# Nanobody variants against an acidic sheet of a DUF695 protein

The site on this bacterial DUF695 domain-containing protein posed a mixed chemical problem. Its exposed β-strands carried many aspartates and glutamates, which are costly to strip of water, alongside tyrosines, isoleucines and glycines. A binder had to accommodate both kinds of surface at once. All structures and binding outcomes described here were predicted by computation, and none was measured in an experiment.

Target sequence: MEQAVIVYLLLNGGQFGAPQERESIFVLEDRLEQVIRDTSVGEFDGDEFGEGKCILYLYGPDAERLFVAIEPVLKSSPVAAGGYAIKRFGEAADSGAKEVRVTW

Starting nanobody (VHH): QVQLVESGGGLVQAGGSLRLSCAASGFVSSIRTINWFRRAPGKEREFVAAISWIVDFTFYTDSVQGRFTISRDHAKNTVSLQMNSLRPEDTAVYYCAAKLKRQRNKYPYWGQGTRVTVSA

Backbone model:
């Protein structure tokens, strides 16, 4: 059953972020994709920018293992400072799925 | 393999309201985000609002913030756009579009559009 880690990054350059800020987030995405591939914990789906946030979508069979694998990358990335993630232990349509908010 | 059909357009006086609907069918489990775009005559298509199929997240272009509300119904596979306090500059053909999981920044599926006319 598919679980998720949804990462929320705060933007300083307006609703969609400044160009330099967006570039830094793309570098973070590449690093996340690499660690996820190397550890085989899931997959990186993509991003969404808006409302002064960037959302990163990650999926896998175990949201805890997924977050543990990506946490060091998030901690080492200045653009991720002040952000948070939601670990979802179930599918998006499952209203009973446990969700746990985490920071780094 | 996703089909989108818009409905709910029409003629309304300035200050009025309309509710648009976007019905999705086919491989709807592949949807990540549904967007509304609009195209006024002689202008390029512009972003209006978006809603995530995966998380509880919505966002709007500045000119509609506070007037338009986007919502979804997973059971009916529909997205709605409640448009309040309509202005003549909201006149356009409104389209819904789907962004799929695992396909960055692409909208491979579009509806045919529904016309909204706001008279002074």
């Amino acid at each position: 059953m598919e679980q998720a880690v949804i990462v929320y990054l705060l933007l300083n350059g307006g609703q969609f972020g400044a160009p330099q800020e967006r570039e830094s987030i793309f570098v973070l995405e590449d690093r996340l994709e690499q660690v996820i591939r190397d550890t085989s914990v899931g997959e990186f789906d993509g991003d969404e920018f808006g409302e002064g946030k960037c959302i990163l979508y990650l999926y896998g069979p175990d949201a805890e293992r997924l977050f543990v694998a990506i946490e060091p990358v998030l901690k080492s990335s200045p653009v991720a400072a002040g952000g948070y993630a939601i670990k979802r232990f179930g599918e998006a349509a499952d209203s009973g799925a446990k969700e746990v908010r985490v920071t780094w | 393999q996703v089909q989108l059909v818009e409905s709910g357009g029409g003629l309304v006086q300035a200050g009025g309201s309309l509710r648009l609907s976007c019905a999705a069918s086919g491989f709807v489990s592949s949807i990540r985000t549904i967007n509304w775009f609009r195209r006024a005559p002689g202008k390029e298509r512009e972003f209006v609002a978006a809603i995530s199929w995966i998380v509880d997240f919505t966002f709007y272009t500045d000119s509609v913030q506070g007037r338009f509300t986007i919502s979804r119904d997973h059971a009916k596979n529909t997205v709605s756009l409640q448009m309040n306090s309509l202005r003549p500059e909201d006149t356009a053909v409104y389209y819904c579009a789907a962004k799929l999981k695992r396909q960055r920044n692409k909208y491979p599926y579009w509806g045919q559009g529904t016309r909204v006319t706001v008279s002074a």

Residues were numbered sequentially along each chain, with no antibody scheme. In the starting model, the binder's Arg32 in CDR1 and several basic residues in CDR3 met target carboxylates, while CDR2 lay across the sheet. Each variant was built on the best design so far, the incumbent, and compared with it.

## 1. V55Y

The CDR2 swap V55Y was predicted to be severely damaging. Val55 had rested against target Ile6, whereas the tyrosine variant could not be placed reliably on the target. The ring was probably too large for the space over this strand. The starting design remained the incumbent.

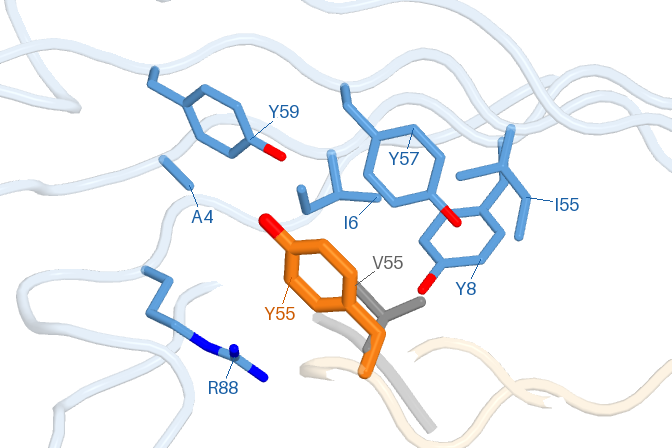
V55Y is laid onto the earlier pose, with the old side chain gray, the new one orange, and target residues including Ile6, Tyr8 and Tyr57 blue. Throughout, dashed lines are the polar contacts of just the one model drawn; the text follows the consensus of the predictions, so the two can differ.

## 2. F59L and K101N

Pairing F59L in CDR2 with K101N in CDR3 gave a variant far inferior by the score. Binder Phe59 had covered target Phe16, Glu48, Gly50 and Glu51, and Lys101 had formed a salt bridge with target Glu2. No dependable binding mode emerged afterward. Lost aromatic surface, lost charge or both could have been responsible, and neither swap was kept.

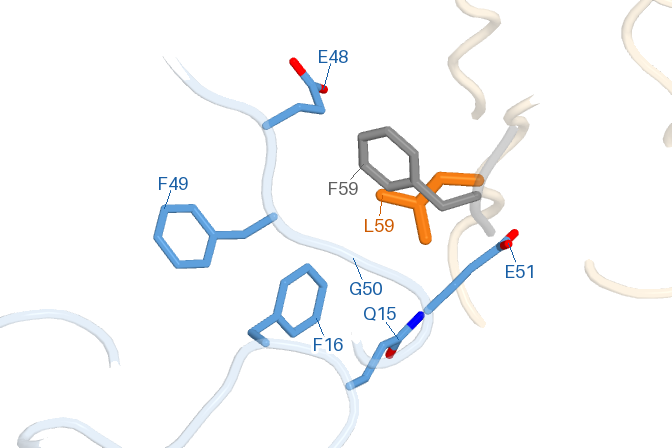
F59L is shown with target Phe16, Glu48, Gly50 and Glu51.

## 3. R102G

R102G, in CDR3, was predicted to be damaging and was dropped. The arginine had paired with target Glu2 and Glu43 while its backbone hydrogen-bonded to target Asp45. Glycine offers no side chain to these acids, a plausible cause, although the variant's placement was too uncertain to confirm it.

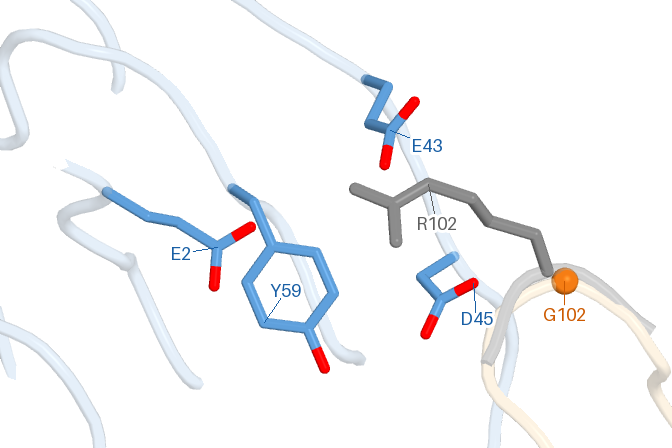
R102G appears beside target Glu2, Glu43, Asp45 and Tyr59.

## 4. T58S

The T58S variant was superior by the score and became the incumbent. The swap removed a methyl group from CDR2, but threonine and serine alike only grazed target Glu51. The contacts did not explain the gain.

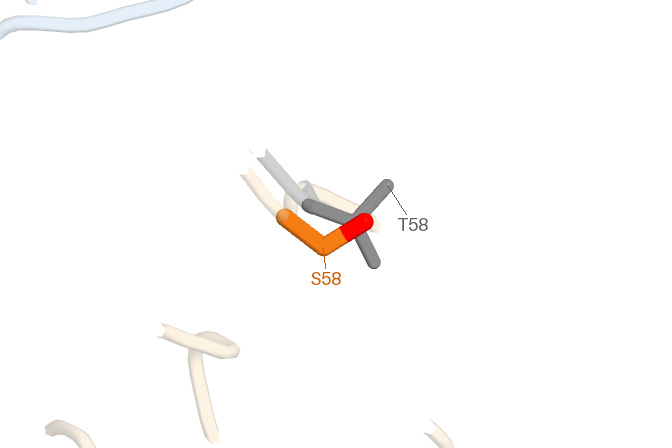
T58S is shown with no target residue near enough to be drawn.

## 5. R102G

On the Ser58 background, R102G was predicted to be severely damaging. Gly102 preserved the backbone hydrogen bond to target Asp45, which needs no side chain, but lost the salt bridges to target Glu2 and Glu43. The backbone bond alone appeared insufficient, and arginine stayed.

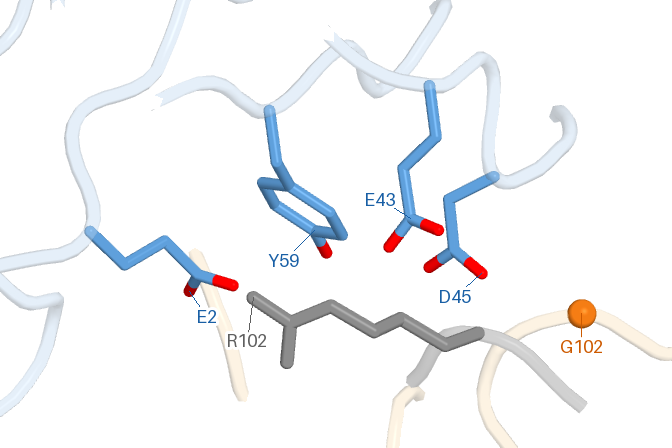
R102G is viewed with target Glu2, Glu43 and Asp45.

## 6. F59L

Made alone, F59L was inferior by the score. Of the patch formed by target Phe16, Glu48, Gly50 and Glu51, leucine reached only Gly50. The binder's framework residues Tyr60 and Asp62 also lost their hydrogen bonds to target Gln15, and new contacts elsewhere did not compensate. A flat ring probably suited the exposed glycine surface and steadied the adjoining framework. Phe59 was retained.

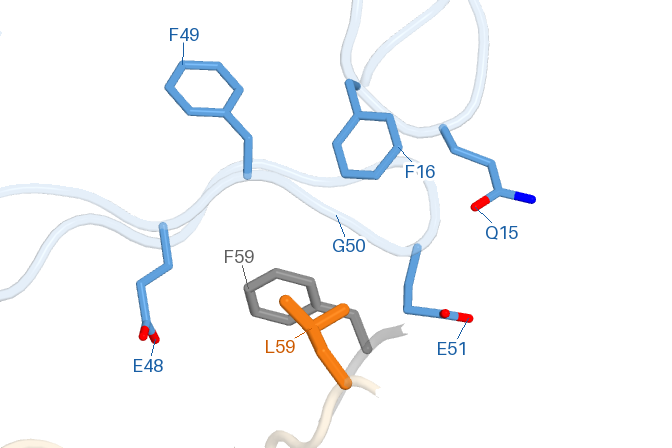
F59L is drawn near target Gln15, Phe16 and Gly50.

## 7. I54W and Q103G

Together, I54W in CDR2 and Q103G in CDR3 were predicted to be advantageous, and both were carried forward. Ile54 had touched target Tyr57 and Ala92. Tryptophan kept these and spread onto target Ala4, Tyr59, Arg88 and Glu91, although a backbone hydrogen bond to Arg88 was lost. Binder position 103 merely brushed target Asp45 before and after. The broad indole was the more visible change, but this variant did not separate the swaps.

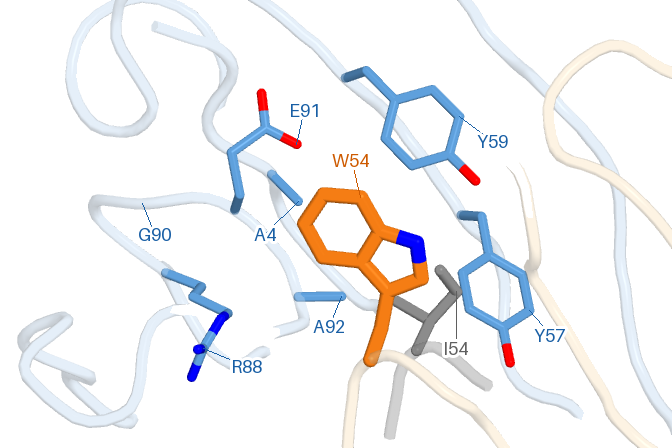
I54W is shown among target Ala4, Tyr57, Tyr59, Arg88, Glu91 and Ala92.

## 8. K101Q

K101Q left the design far inferior by the score and was discarded. Glutamine maintained this CDR3 position's contact with target Tyr59 but could not replace the lysine's salt bridges to target Glu2 and Glu91. Because the side chains are comparable in reach, the positive charge was the likely missing ingredient.

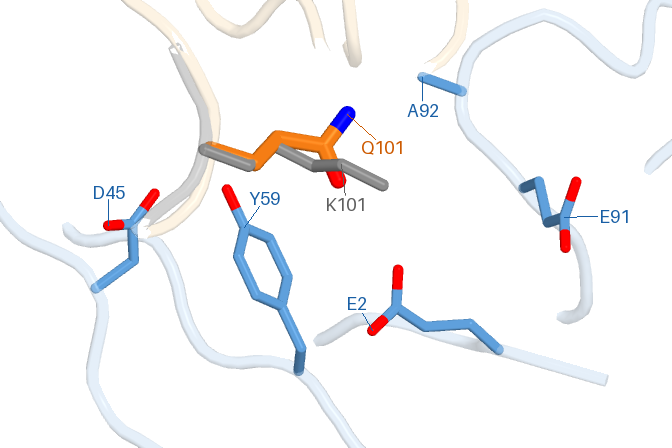
K101Q appears with target Glu2, Tyr59 and Glu91.

## 9. W54I and R102G

The combination of W54I and R102G was predicted to be damaging. Isoleucine shrank the footprint of binder position 54 to target Tyr57 and Ala92, and glycine gave up the ion pairs with target Glu2 and Glu43. Binder Arg104 picked up a salt bridge to target Glu33, evidently without making up the difference. The cost could not be divided between the swaps, and the incumbent stood.

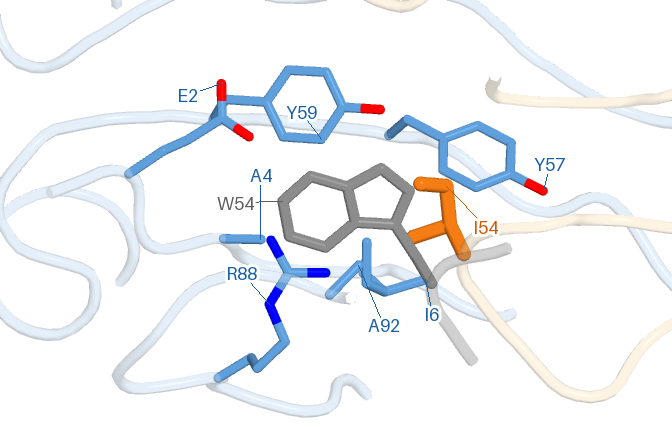
W54I is drawn against target Tyr57, Tyr59, Arg88 and Ala92.

## 10. F57V and R102N

F57V in CDR2 and R102N in CDR3 were predicted to be tolerated together, roughly matching the incumbent without replacing it. Valine kept the phenylalanine's contact with target Ile55 but not with target Gly50 or Lys53. Asn102 traded the salt bridges for a hydrogen bond to target Glu43 and retained the backbone bond to target Asp45. Meanwhile, binder Trp53 reached target Ala92, and binder Trp54 reached target Glu2 and Ile6, which may have offset the losses.

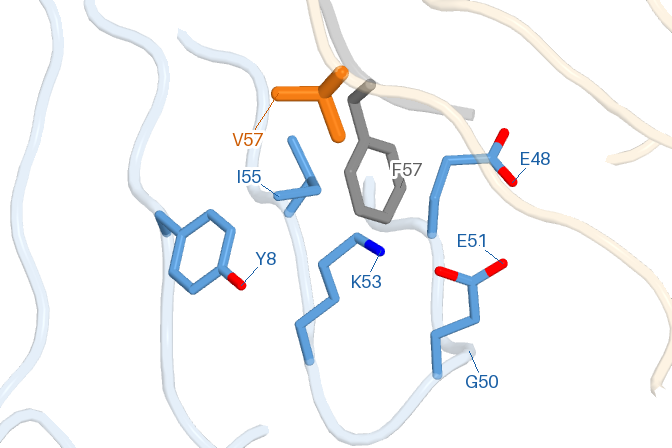
F57V is shown beside target Gly50, Lys53 and Ile55.

## 11. R32Y

In CDR1, R32Y was predicted to be highly damaging. Arg32 had bridged target Asp45 and Glu48, hydrogen-bonded to the backbone of target Asp47 and leaned on target Tyr57. With tyrosine, the model found no convincing arrangement of the complex. A rigid, neutral ring presumably could not serve this acidic strand as a guanidinium group did, and arginine was kept.

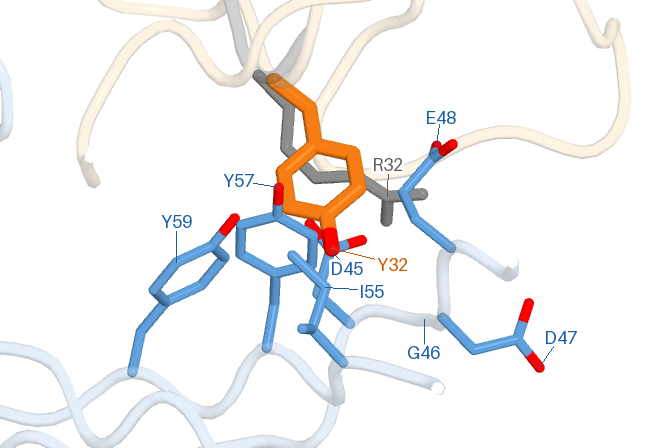
R32Y is superposed on the earlier pose, near target Asp45, Asp47, Glu48 and Tyr57.

## 12. R104G

The CDR3 swap R104G was predicted to be advantageous and entered the incumbent. Although Arg104 had paired with target Glu29 and Glu33 in the starting model, it had no persistent partner by this stage, and glycine had none either. Added loop freedom might have helped, but the contacts offered no explanation.

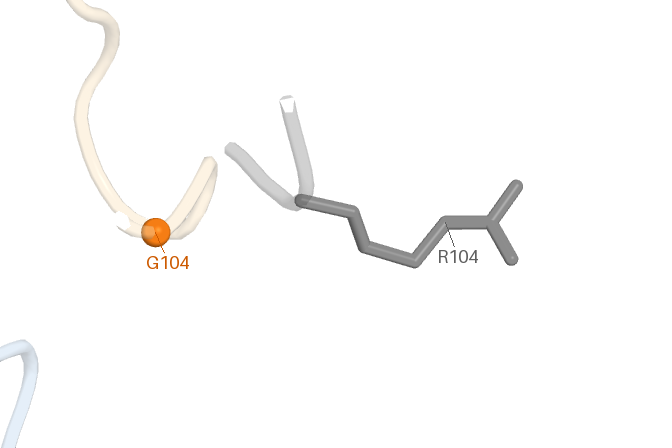
R104G is shown with the old binder laid onto the new pose and no target residue close enough to draw.

## 13. V55I

V55I was inferior by the score and was not adopted. Isoleucine kept the valine's contact with target Ile6 and added target Tyr57, but the neighboring binder Trp54 lost touch with target Ala4, Tyr57 and Arg88. The extra carbon seemed to crowd the tryptophan, consistent with the size limit suggested by V55Y.

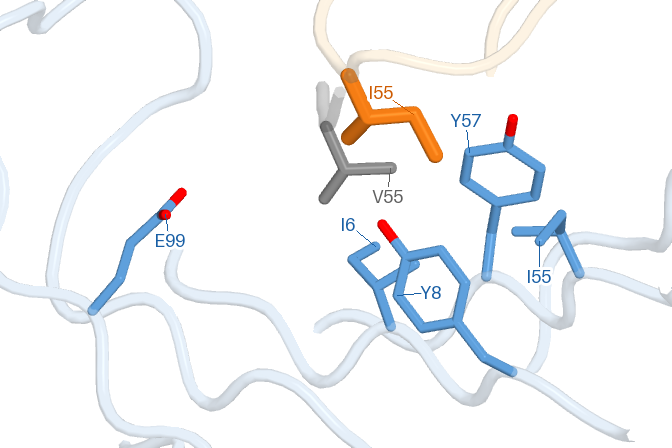
V55I appears alongside target Ile6, Tyr8, Ile55 and Tyr57.

## 14. T33Y and D56L

A variant carrying T33Y in CDR1 and D56L in CDR2 was far inferior by the score. In the incumbent, Thr33 made only glancing contact with target Glu48 and Tyr57, as did Asp56 with target Tyr8. The variant's position on the target was unresolved. Crowding by tyrosine or loss of a loop-shaping aspartate was conceivable, but neither was isolated, and both swaps were dropped.

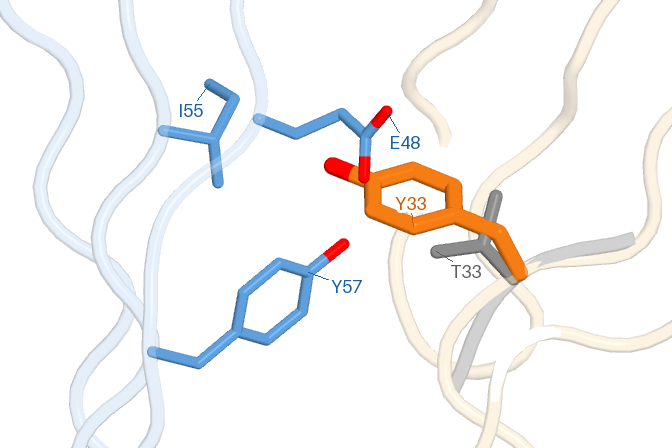
T33Y is overlaid on the earlier pose with target Glu48, Ile55 and Tyr57.

## 15. R102S

R102S was predicted to be damaging, so arginine remained. Serine hydrogen-bonded to target Glu43 and kept the backbone bond to target Asp45, but forfeited the salt bridges and a contact with target Tyr59. Asparagine had made similar bonds and been tolerated, though only in company with F57V. Charge at binder position 102 therefore seemed helpful without being indispensable in every setting.

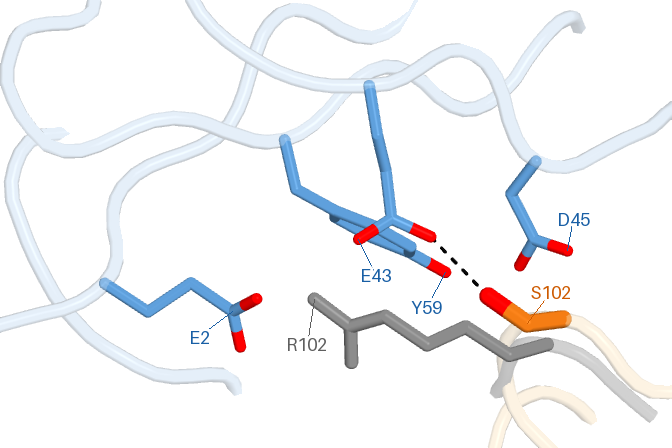
R102S is drawn with target Glu2, Glu43, Asp45 and Tyr59.

## 16. K99R

With K99R in CDR3, the design was inferior by the score. Both side chains formed a salt bridge with target Glu48, and binder Thr33 gained a contact with that glutamate, so the contacts did not account for the decline. The bulkier guanidinium may have fitted less comfortably at an acid already engaged by binder Arg32. Lysine stayed.

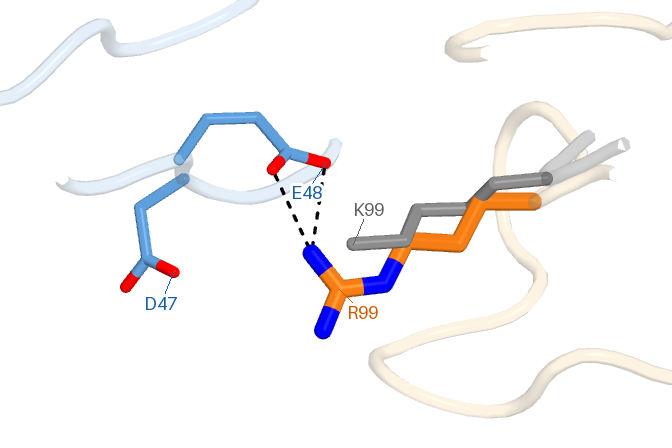
K99R is shown next to target Asp47 and Glu48.

## 17. W54A

W54A was predicted to be severely damaging and was rejected. In place of the indole's wide coverage, alanine touched target Tyr57 and made a backbone hydrogen bond to target Arg88. Binder Arg32 also lost its salt bridge to target Glu48, suggesting that the large CDR2 ring helped to seat CDR1 as well.

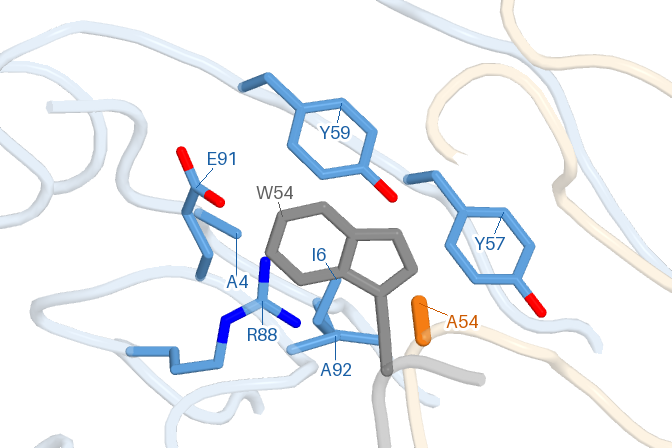
W54A appears among target Ala4, Tyr57, Tyr59, Arg88 and Ala92.

## 18. W54S

The W54S variant was far inferior by the score. Serine contacted target Tyr57 and hydrogen-bonded to target Tyr59 and, through its backbone, to target Arg88. The bridge from binder Arg32 to target Glu48 again disappeared. Polar bonds apparently could not stand in for the surface buried by tryptophan, which was retained.

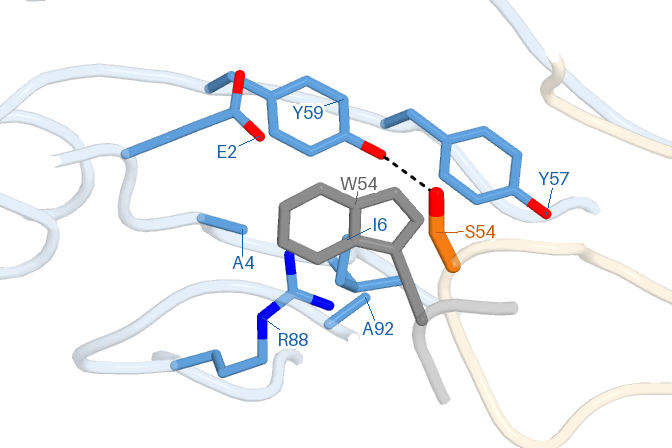
W54S is viewed with target Tyr57, Tyr59 and Arg88.

## 19. S52N

The CDR2 swap S52N was predicted to be highly damaging and was not kept. Asparagine preserved the serine's hydrogen bond to target Tyr57 and also pressed against that residue. However, binder Trp54 parted from target Tyr57, binder Phe59 from target Phe16, and binder Arg32 from the backbone of target Asp47. The larger side chain probably acted as a wedge within the interface.

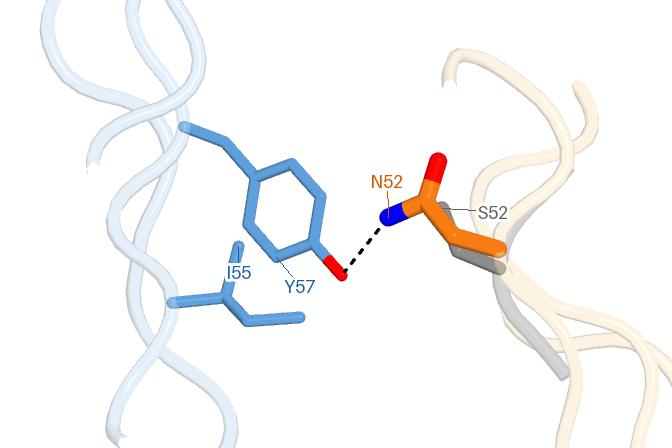
S52N is shown beside target Ile55 and Tyr57.

## The resulting design and the target's preferences

The best design was variant 12, which carried I54W, T58S, Q103G and R104G. It was far superior to the starting nanobody by the score, and its interface was predicted with confidence.

Final sequence: QVQLVESGGGLVQAGGSLRLSCAASGFVSSIRTINWFRRAPGKEREFVAAISWWVDFSFYTDSVQGRFTISRDHAKNTVSLQMNSLRPEDTAVYYCAAKLKRGGNKYPYWGQGTRVTVSA

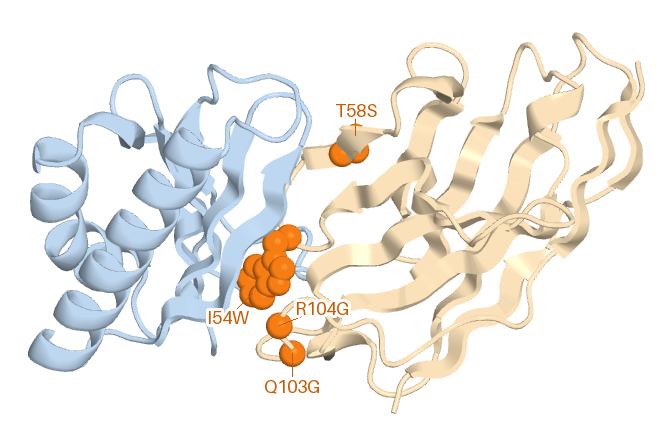
The whole final complex is shown with the target pale blue, the binder pale orange and the side chains that differ from the start as orange spheres.

The predictions favored positive charge placed directly against the target's acids: binder Arg32 at target Asp45 and Glu48, Lys99 at target Glu48, Lys101 at target Glu2, and Arg102 at target Glu2 and Glu43. Charge alone was not enough, since arginine was a poorer choice than lysine at position 99, and the unpaired Arg104 was better replaced by glycine.

They also favored broad aromatic side chains, with binder Trp54 over the patch around target Tyr57, Tyr59 and Arg88, and binder Phe59 over target Phe16 and Gly50. Beside these, the preferred binder residues were compact: Ser52 to hydrogen-bond with target Tyr57, and Val55 to meet target Ile6. Binder Phe57 appeared more negotiable, on the evidence of one paired swap. For predicted binding, the changes to avoid were neutralizing the paired basic residues, shrinking the rings at positions 54 and 59, and adding bulk at positions 52 and 55.